# A minibinder along the strands of a DUF4286 domain-containing protein

The target was a DUF4286 domain-containing protein, or possibly one domain of it: MFLYNVTTIVEDAAAERWLKWMEEVHIPQVMGTGKFVSHRLLRVLDSPNEGVTYCAQYVAAQMADYLDYQEKFAPALQADVNKHFENQFVAFRTLMEYID

The starting design was a minibinder of 94 residues: NFGGERLRYLPVISIEFSPKDPKRLKSAFQGFISNLSDQVEATLGEDFPEIAERVFEEMERTAAILEKLDDKEEMEALMTRMIERINAIIREIN

Predicted structure:
């Protein structure tokens, strides 16, 4: 199983709107692709940066599910984030494998 | 480590940035380096300490350069290069 982690640093002024949009729109759209079996949304405490730091985490059952998501769905979904939050965030994407 | 799970990085680290204000962009990149450093320690630090050390060296060097930059395009290029080098290092694990 694989953990697709998206760490986003959002400007203070946009953080409440971003969180609501994530929960009500974006996460349902990502899960609706059928490529992830679970998700969680975390707020990172004690981050040294300005803004609010969140982790959106999605679990893929297989590498093939993640690769298919990246090829077919990620471009449009990531463009939608930019459409709604242009100039208000930085996002970092990491892929991790569950060892056990 | 998020919830006691054992995890391994794969060479797929990427970054997306949208702030146009160079000062805000620098702060966000400093936050990225800090958060990535924590993730590397939690995932690679025990099982691949030599790989983790090389990744930390790239991040430390990048942070020192980043502190001195004020231009958006230069900061973006620096961060892109760091990610490429880190991905290459992690790829050695297979």
């Amino acid at each position: 199983m694989f953990l697709y982690n998206v760490t986003t640093i959002v400007e203070d002024a946009a953080a409440e709107r971003w969180l609501k949009w994530m929960e009500e729109v974006h996460i349902p759209q990502v899960m609706g692709t059928g490529k992830f079996v679970s998700h969680r949304l975390l707020r990172v405490l004690d981050s040294p940066n300005e803004g609010v730091t969140y982790c959106a985490q999605y679990v893929a059952a297989q590498m093939a599910d993640y690769l298919d998501y990246q090829e077919k769905f990620a471009p449009a979904l990531q463009a939608d984030v930019n459409k709604h939050f242009e100039n208000q965030f930085v996002a970092f994407r990491t892929l991790m494998e569950y060892i056990d | 480590n998020f919830g006691g799970e054992r995890l391994r990085y794969l060479p797929v680290i990427s970054i997306e940035f949208s702030p146009k204000d160079p000062k805000r962009l620098k702060s966000a990149f400093q936050g990225f380096i800090s958060n990535l450093s924590d993730q590397v320690e939690a995932t690679l630090g025990e099982d691949f300490p030599e790989i983790a050390e090389r990744v930390f060296e790239e991040m430390e060097r990048t942070a020192a350069i980043l502190e001195k930059l004020d231009d958006k395009e230069e900061m973006e290029a620096l961060m892109t290069r760091m990610i490429e080098r880190i991905n290459a290092i992690i790829r050695e694990i297979n």

The site lay mostly on the target's strands. Two binder strands paired through backbone hydrogen bonds with the target segment from Phe89 to Ile99. The binder's first helix covered target Val90 and Phe92 and reached the target loop from Ser47 to Glu50. Every structure and every verdict on binding here came from prediction, and none was measured.

Each mutant carried one substitution in the binder and was compared with the baseline, meaning the best design up to that point.

## The second strand, its loop and the first helix

We began with proline 19 to isoleucine, and predicted affinity was higher. Both residues lay against target Phe89 and Val90 from the loop after the second strand. The differences appeared nearby, where binder Ser18, Lys20 and Arg24 gained hydrogen bonds to target Asn87, while Ser18 lost one to target Gln88. Proline restricts the backbone, so removing it may have let the loop settle more comfortably. Ile19 entered the baseline.

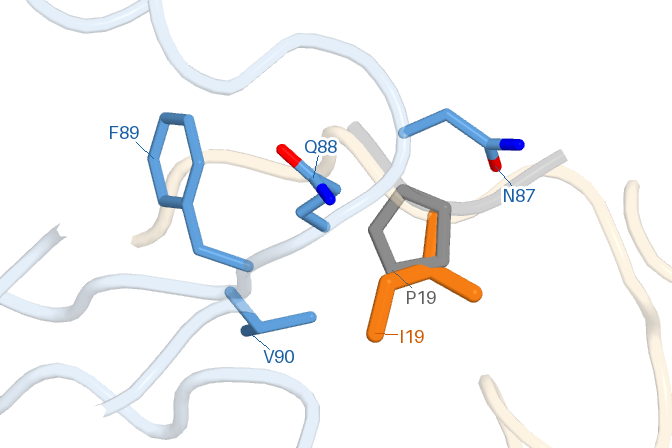
Proline 19 to isoleucine near target Asn87, Phe89 and Val90, with the old side chain gray, the new one orange and target residues blue. These views use one predicted model apiece and draw its polar contacts as dashes; only those that persist from model to model count as bonds in the text.

Changing serine 27 to tyrosine, in the first helix, lowered predicted affinity. The serine had rested against target Glu50 and hydrogen-bonded to its backbone, whereas the tyrosine only grazed that residue. Both carry a hydroxyl, but tyrosine holds it much farther out, probably too far to make the same bond. Ser27 stayed.

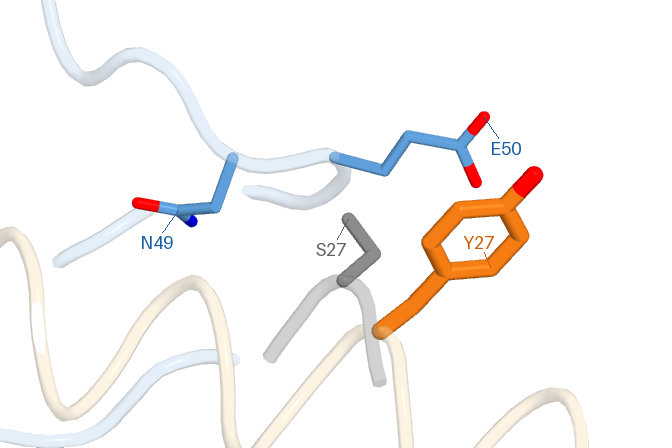
Serine 27 to tyrosine, beside target Asn49 and Glu50.

With phenylalanine 32 to valine, farther along that helix, predicted affinity was much higher. Either side chain met target Phe92. Binder Gln39 now reached that ring too, while binder Ile15 lost touch with target Val90. These shifts hardly explained so large a gain, though one reading is that a compact hydrophobic residue let the helix sit better over the target's bulky ring. Val32 was carried forward.

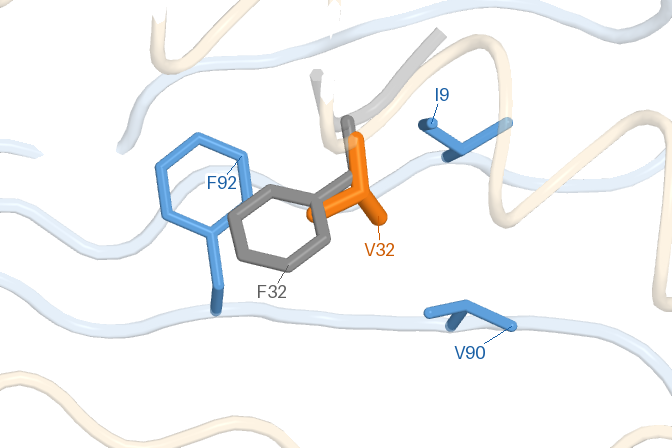
Phenylalanine 32 to valine, with target Ile9, Val90 and Phe92.

Serine 18 to aspartate, in the second strand, left predicted affinity about the same. The aspartate kept the serine's backbone pairing with target Asn87 and Phe89, and added hydrogen bonds to target Asn82 and Gln88 and contact with target Glu86. Binder Asn35 lost its bond to target Asn49. The cost of placing a negative charge near a glutamate may have offset the additions, and the serine remained.

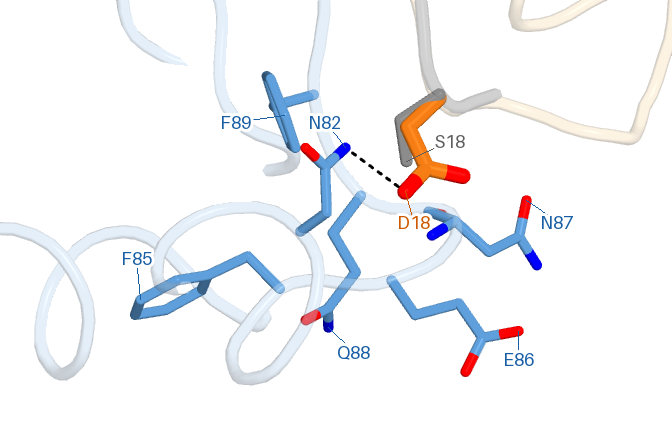
Serine 18 to aspartate, among target Asn82, Glu86, Asn87, Gln88 and Phe89.

## Around the target's C-terminal end

Aspartate 47 to histidine made no real difference to predicted affinity. From its binder loop, the aspartate had only brushed target Ile99, and the histidine found no lasting partner. This position seemed too peripheral for its charge to matter, and the baseline stood.

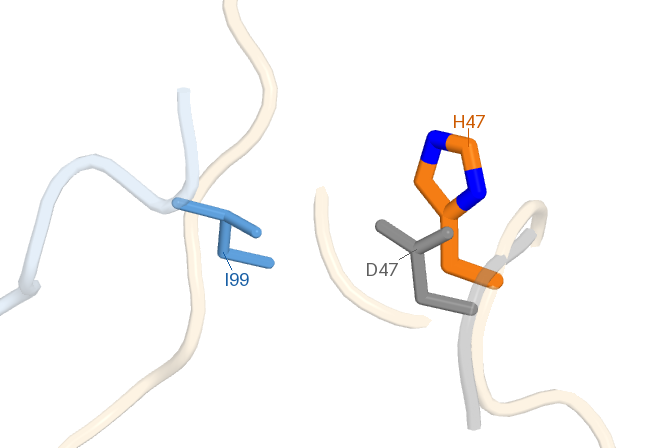
Aspartate 47 to histidine, shown with target Ile99.

In the first strand, leucine 7 to phenylalanine gave similar predicted affinity. The ring occupied the same patch as the leucine, formed by target Leu3, Met96 and Tyr98, while hydrogen bonds shifted at binder Ser18 and Asn35. The patch apparently accepted either an aliphatic or an aromatic cover. Leu7 was retained.

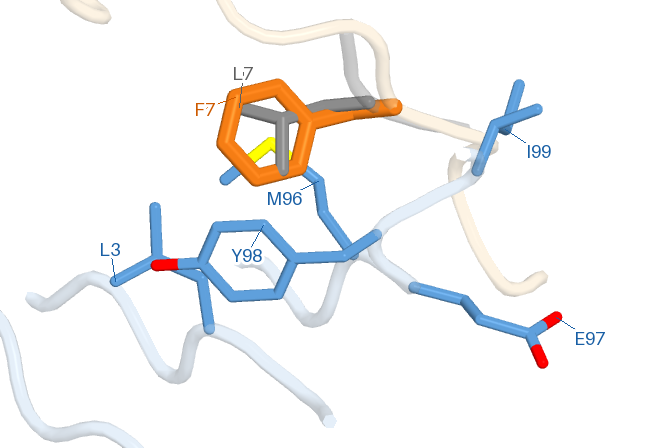
Leucine 7 to phenylalanine, beside target Leu3, Met96 and Tyr98.

## Along the target from Asn82 to Leu95

For alanine 28 to glycine, in the first helix, predicted affinity held level. The alanine's methyl group had sat on target Val90, while the glycine made only glancing contact with target Ile9 and Val90. Binder Val32 picked up contact with Val90, perhaps compensating, although binder Ile15 slipped off target Phe92. The baseline kept its alanine.

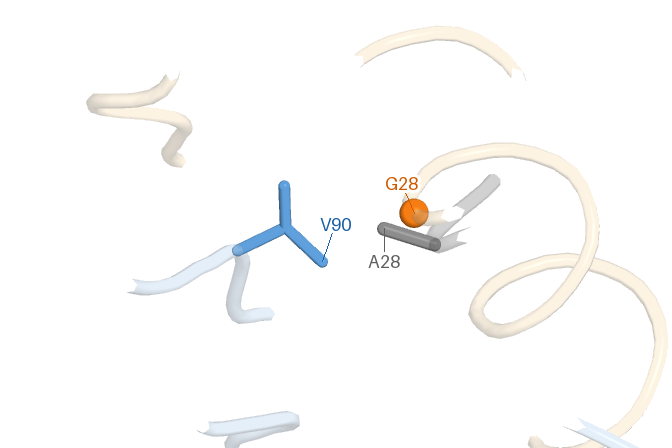
Alanine 28 to glycine, next to target Val90.

Back in the second strand, serine 18 to tyrosine gave lower predicted affinity. The ring lay against target Asn82 and Phe89 and backbone pairing persisted, but the serine's side-chain bond to the backbone of target Asn87 disappeared. Among other rearrangements, binder Glu16 lost its bond to target Asn82. Serine and aspartate had both made the Asn87 bond, which suggested that a short polar side chain suited this corner. The tyrosine was dropped.

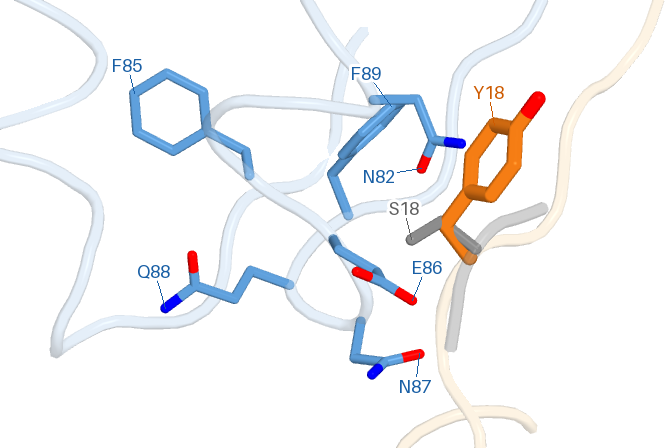
Serine 18 to tyrosine, among target Asn82, Asn87, Gln88 and Phe89.

Predicted affinity scarcely moved with serine 14 to glutamine, on the same strand. Both residues held target Arg93 through a bond between backbones, which most side chains can support. Neighbouring binder Ile15 lost contact with target Phe92, and the longer glutamine found no new partner. Ser14 stayed in place.

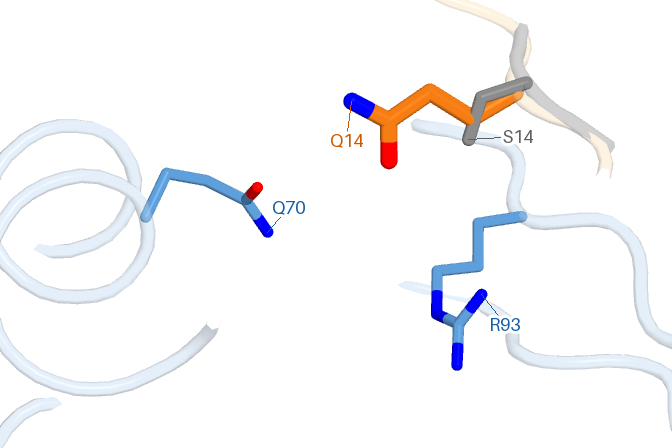
Serine 14 to glutamine, with target Gln70 and Arg93.

The mutant with leucine 10 to isoleucine, in the loop between the strands, roughly matched the baseline in predicted affinity. It kept the backbone bond and packing with target Leu95 but gave up target Phe2. With small gains and losses elsewhere, that second contact appeared dispensable. The substitution was not adopted.

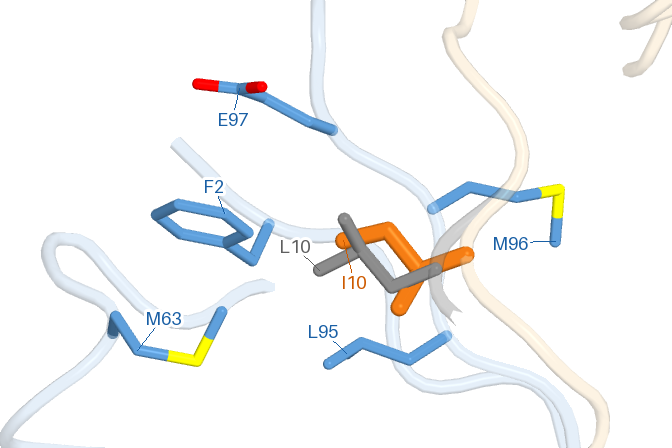
Leucine 10 to isoleucine, near target Phe2 and Leu95.

Isoleucine 19 to threonine brought no appreciable change in predicted affinity. Packing against target Phe89 and Val90 gave way to a hydrogen bond with the Phe89 backbone, and binder Lys20 and Arg24 lost bonds to target Asn87. That a smaller, polar residue served equally well suggested that the earlier gain owed more to removing proline than to adding hydrophobic bulk. Ile19 remained.

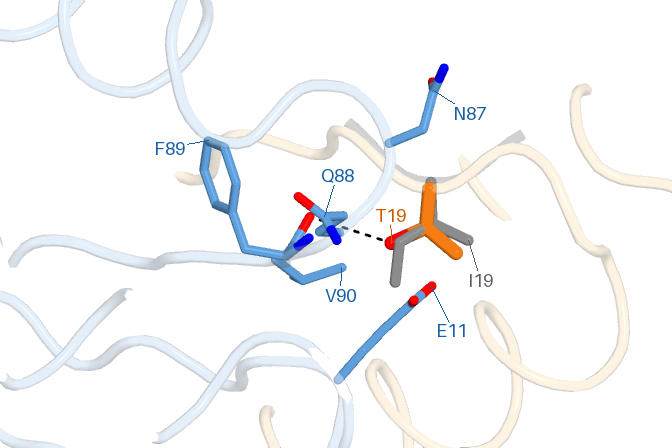
Isoleucine 19 to threonine, beside target Asn87, Phe89 and Val90.

At the same loop position, isoleucine 19 to leucine produced comparable predicted affinity. Leucine, which branches farther from the backbone, reached target Glu11 and Gln88 as well as Phe89 and Val90. Meanwhile binder Lys20 lost its salt bridge to target Glu86, and binder Arg24 its bonds to target Asn87. The exchange may have been an even one, and the baseline was unchanged.

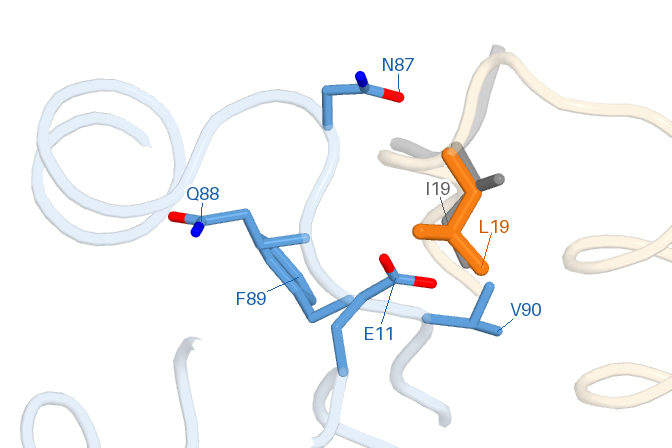
Isoleucine 19 to leucine, with target Glu11, Gln88, Phe89 and Val90.

## The first strand and the loop before the helix

Tyrosine 9 to methionine, in the first strand, raised predicted affinity. The tyrosine had touched target Thr94 and Met96, and the methionine touched only Thr94. Elsewhere, binder Ser18 gained bonds to target Asn82 and Gln88, while binder Arg8, Glu16 and Lys20 each lost a polar contact. A flexible side chain may have fitted more easily than a rigid ring, but the contacts gave no clear explanation. Met9 joined Ile19 and Val32 in the baseline.

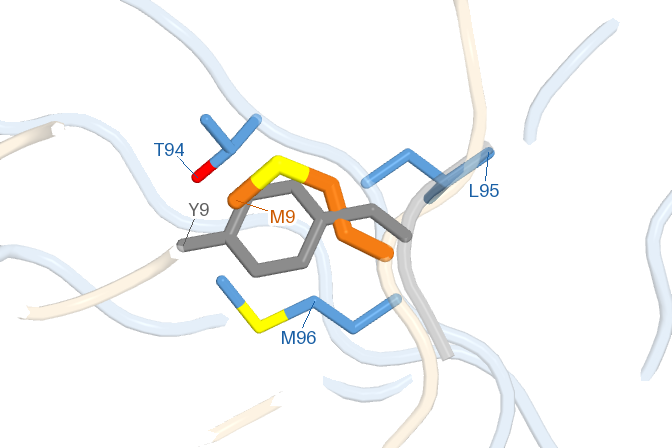
Tyrosine 9 to methionine, alongside target Thr94, Leu95 and Met96.

Isoleucine 19 to leucine came up again, now with Met9 present, and predicted affinity was essentially unchanged. The leucine once more added target Glu11 and Gln88 to the existing contacts, and binder Arg24 gained a salt bridge with target Glu50. In neither background did the wider reach bring a benefit, so the isoleucine was kept.

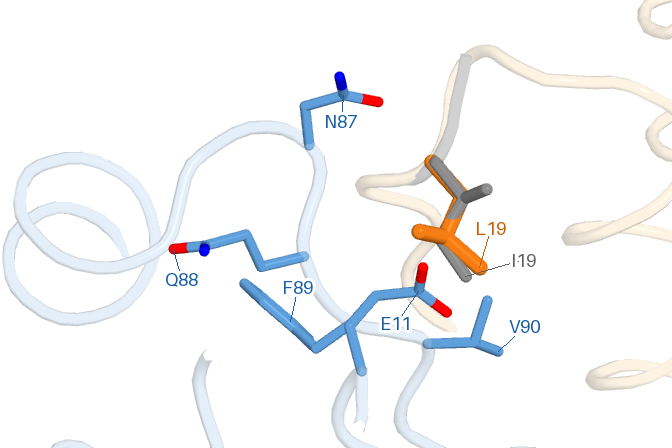
Isoleucine 19 to leucine, near target Glu11, Gln88, Phe89 and Val90.

One residue along, lysine 20 to alanine had little effect on predicted affinity. In this baseline the lysine simply leaned on target Asn87, and alanine did so too. The long chain and its positive charge therefore seemed to contribute little. The alanine was not carried forward.

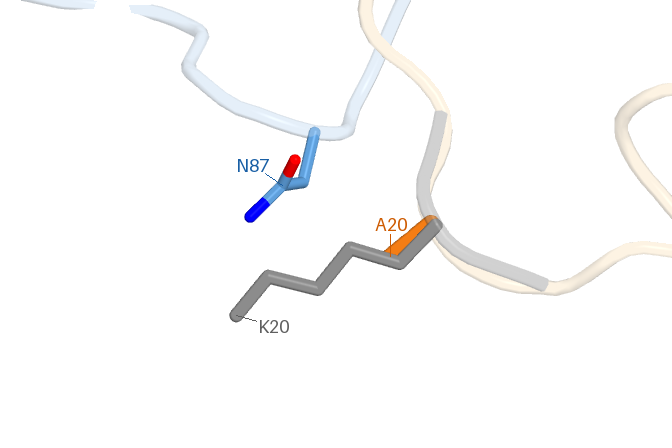
Lysine 20 to alanine, next to target Asn87.

With lysine 20 to histidine, predicted affinity stayed close to the baseline. Histidine preserved the contact with target Asn87 and added hydrogen bonds to it and to target Glu86, while binder Phe17 reached target Val90. Hydrogen bonds on loops often compete with water, which may be why these brought no advantage. Lys20 remained.

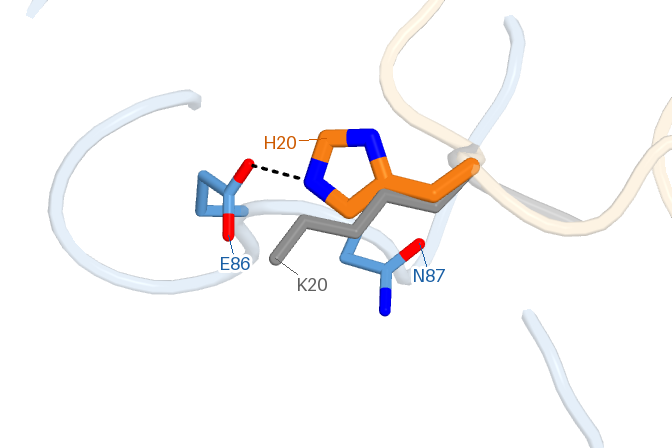
Lysine 20 to histidine, beside target Glu86 and Asn87.

## The helix face and the loop between the strands

Asparagine 35 to threonine, in the first helix, was about neutral for predicted affinity. The asparagine had contacted target Thr7 and Phe92 and hydrogen-bonded to target Ser47. The shorter threonine kept only Phe92, suggesting that the bond to the target's loop was not essential. The baseline retained Asn35.

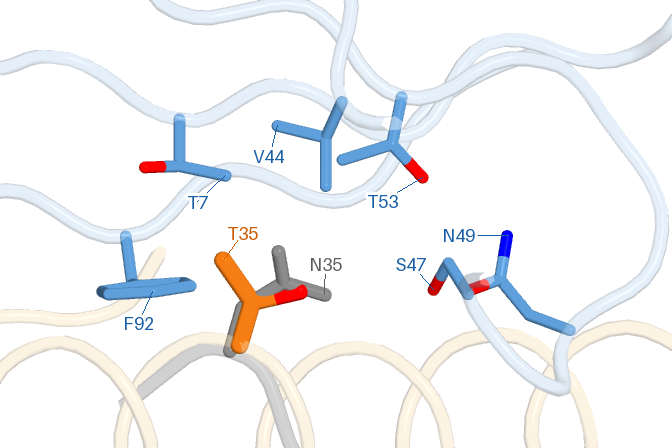
Asparagine 35 to threonine, among target Thr7, Ser47 and Phe92.

After the substitution of leucine 10 to valine, predicted affinity was much as before. Like isoleucine, valine lost target Phe2 but preserved the backbone bond and packing with target Leu95, and it also touched target Met96. All three aliphatic residues thus held Leu95, which was plausibly this position's main job. Leu10 stayed.

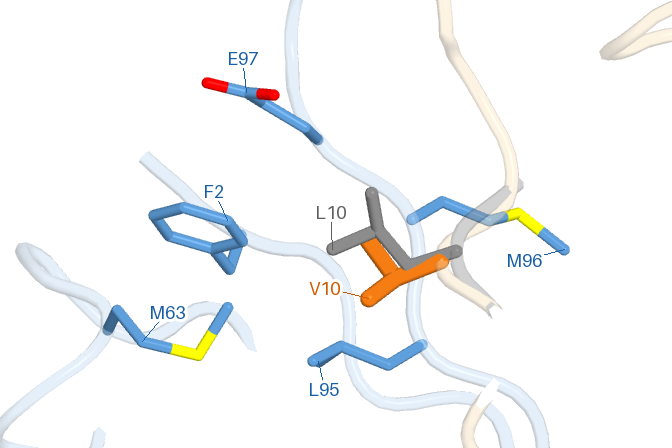
Leucine 10 to valine, with target Phe2, Leu95 and Met96.

Asparagine 35 to glutamine left predicted affinity neither clearly higher nor lower. Despite its extra methylene group, glutamine reproduced the packing against target Thr7 and Phe92 and the hydrogen bond to target Ser47. There seemed to be room for either amide, and the baseline did not change.

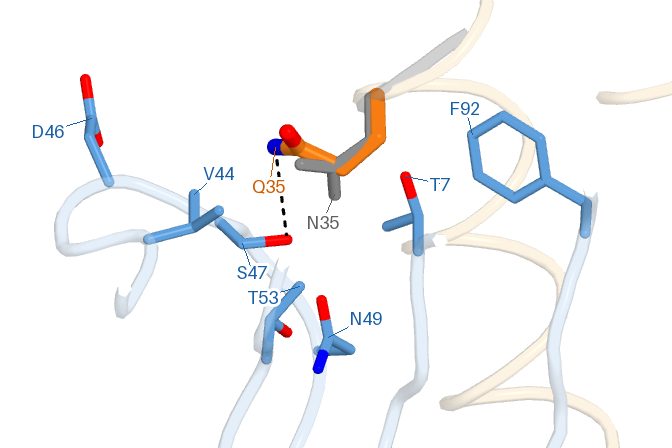
Asparagine 35 to glutamine, near target Thr7, Ser47 and Phe92.

## The interface as a whole

The best design combined tyrosine 9 to methionine, proline 19 to isoleucine and phenylalanine 32 to valine. Its predicted affinity was much higher than that of the starting design, and its interface was modelled with confidence.

Its sequence was: NFGGERLRMLPVISIEFSIKDPKRLKSAFQGVISNLSDQVEATLGEDFPEIAERVFEEMERTAAILEKLDDKEEMEALMTRMIERINAIIREIN

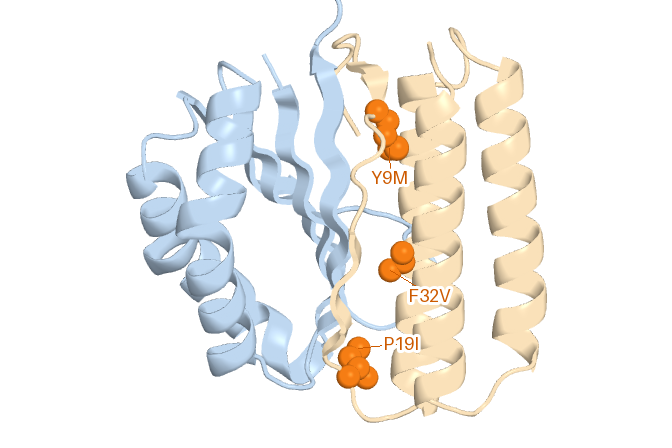
The whole final complex, with the target pale blue, the binder pale orange and the side chains that differ from the start as orange spheres.

The predictions favored a binder that paired its backbone with the target from Asn87 to Ile99, using binder positions 6, 8, 10, 14, 16 and 18. Hydrophobic side chains accompanied that pairing: leucine or phenylalanine at binder position 7 covered target Leu3, Met96 and Tyr98, and a branched aliphatic residue at position 10 met target Leu95. Binder Glu16 and Arg24 formed salt bridges with target Arg93 and Glu11, respectively, and binder Gln39 bonded to target Thr7 and Thr94, although none of these binder residues was varied.

The strongest predicted preference was for compact valine over phenylalanine at binder position 32, facing target Phe92. The models also favored methionine over tyrosine at binder position 9, and isoleucine over proline at 19, where leucine and threonine did about as well. Where the binder's side chains met the backbone of target loops, short hydrogen-bonding residues were preferred: serine or aspartate at 18, and serine at 27.

The choices to avoid in the binder, on these predictions, were the aromatic residues tried at 9, 18, 27 and 32, and proline at 19. Binder positions 14, 20, 28, 35 and 47 tolerated their substitutions without benefit. Added contacts alone did not reliably raise predicted affinity, and what appeared to count more was a side chain sized to let the strands and helix lie comfortably against the target.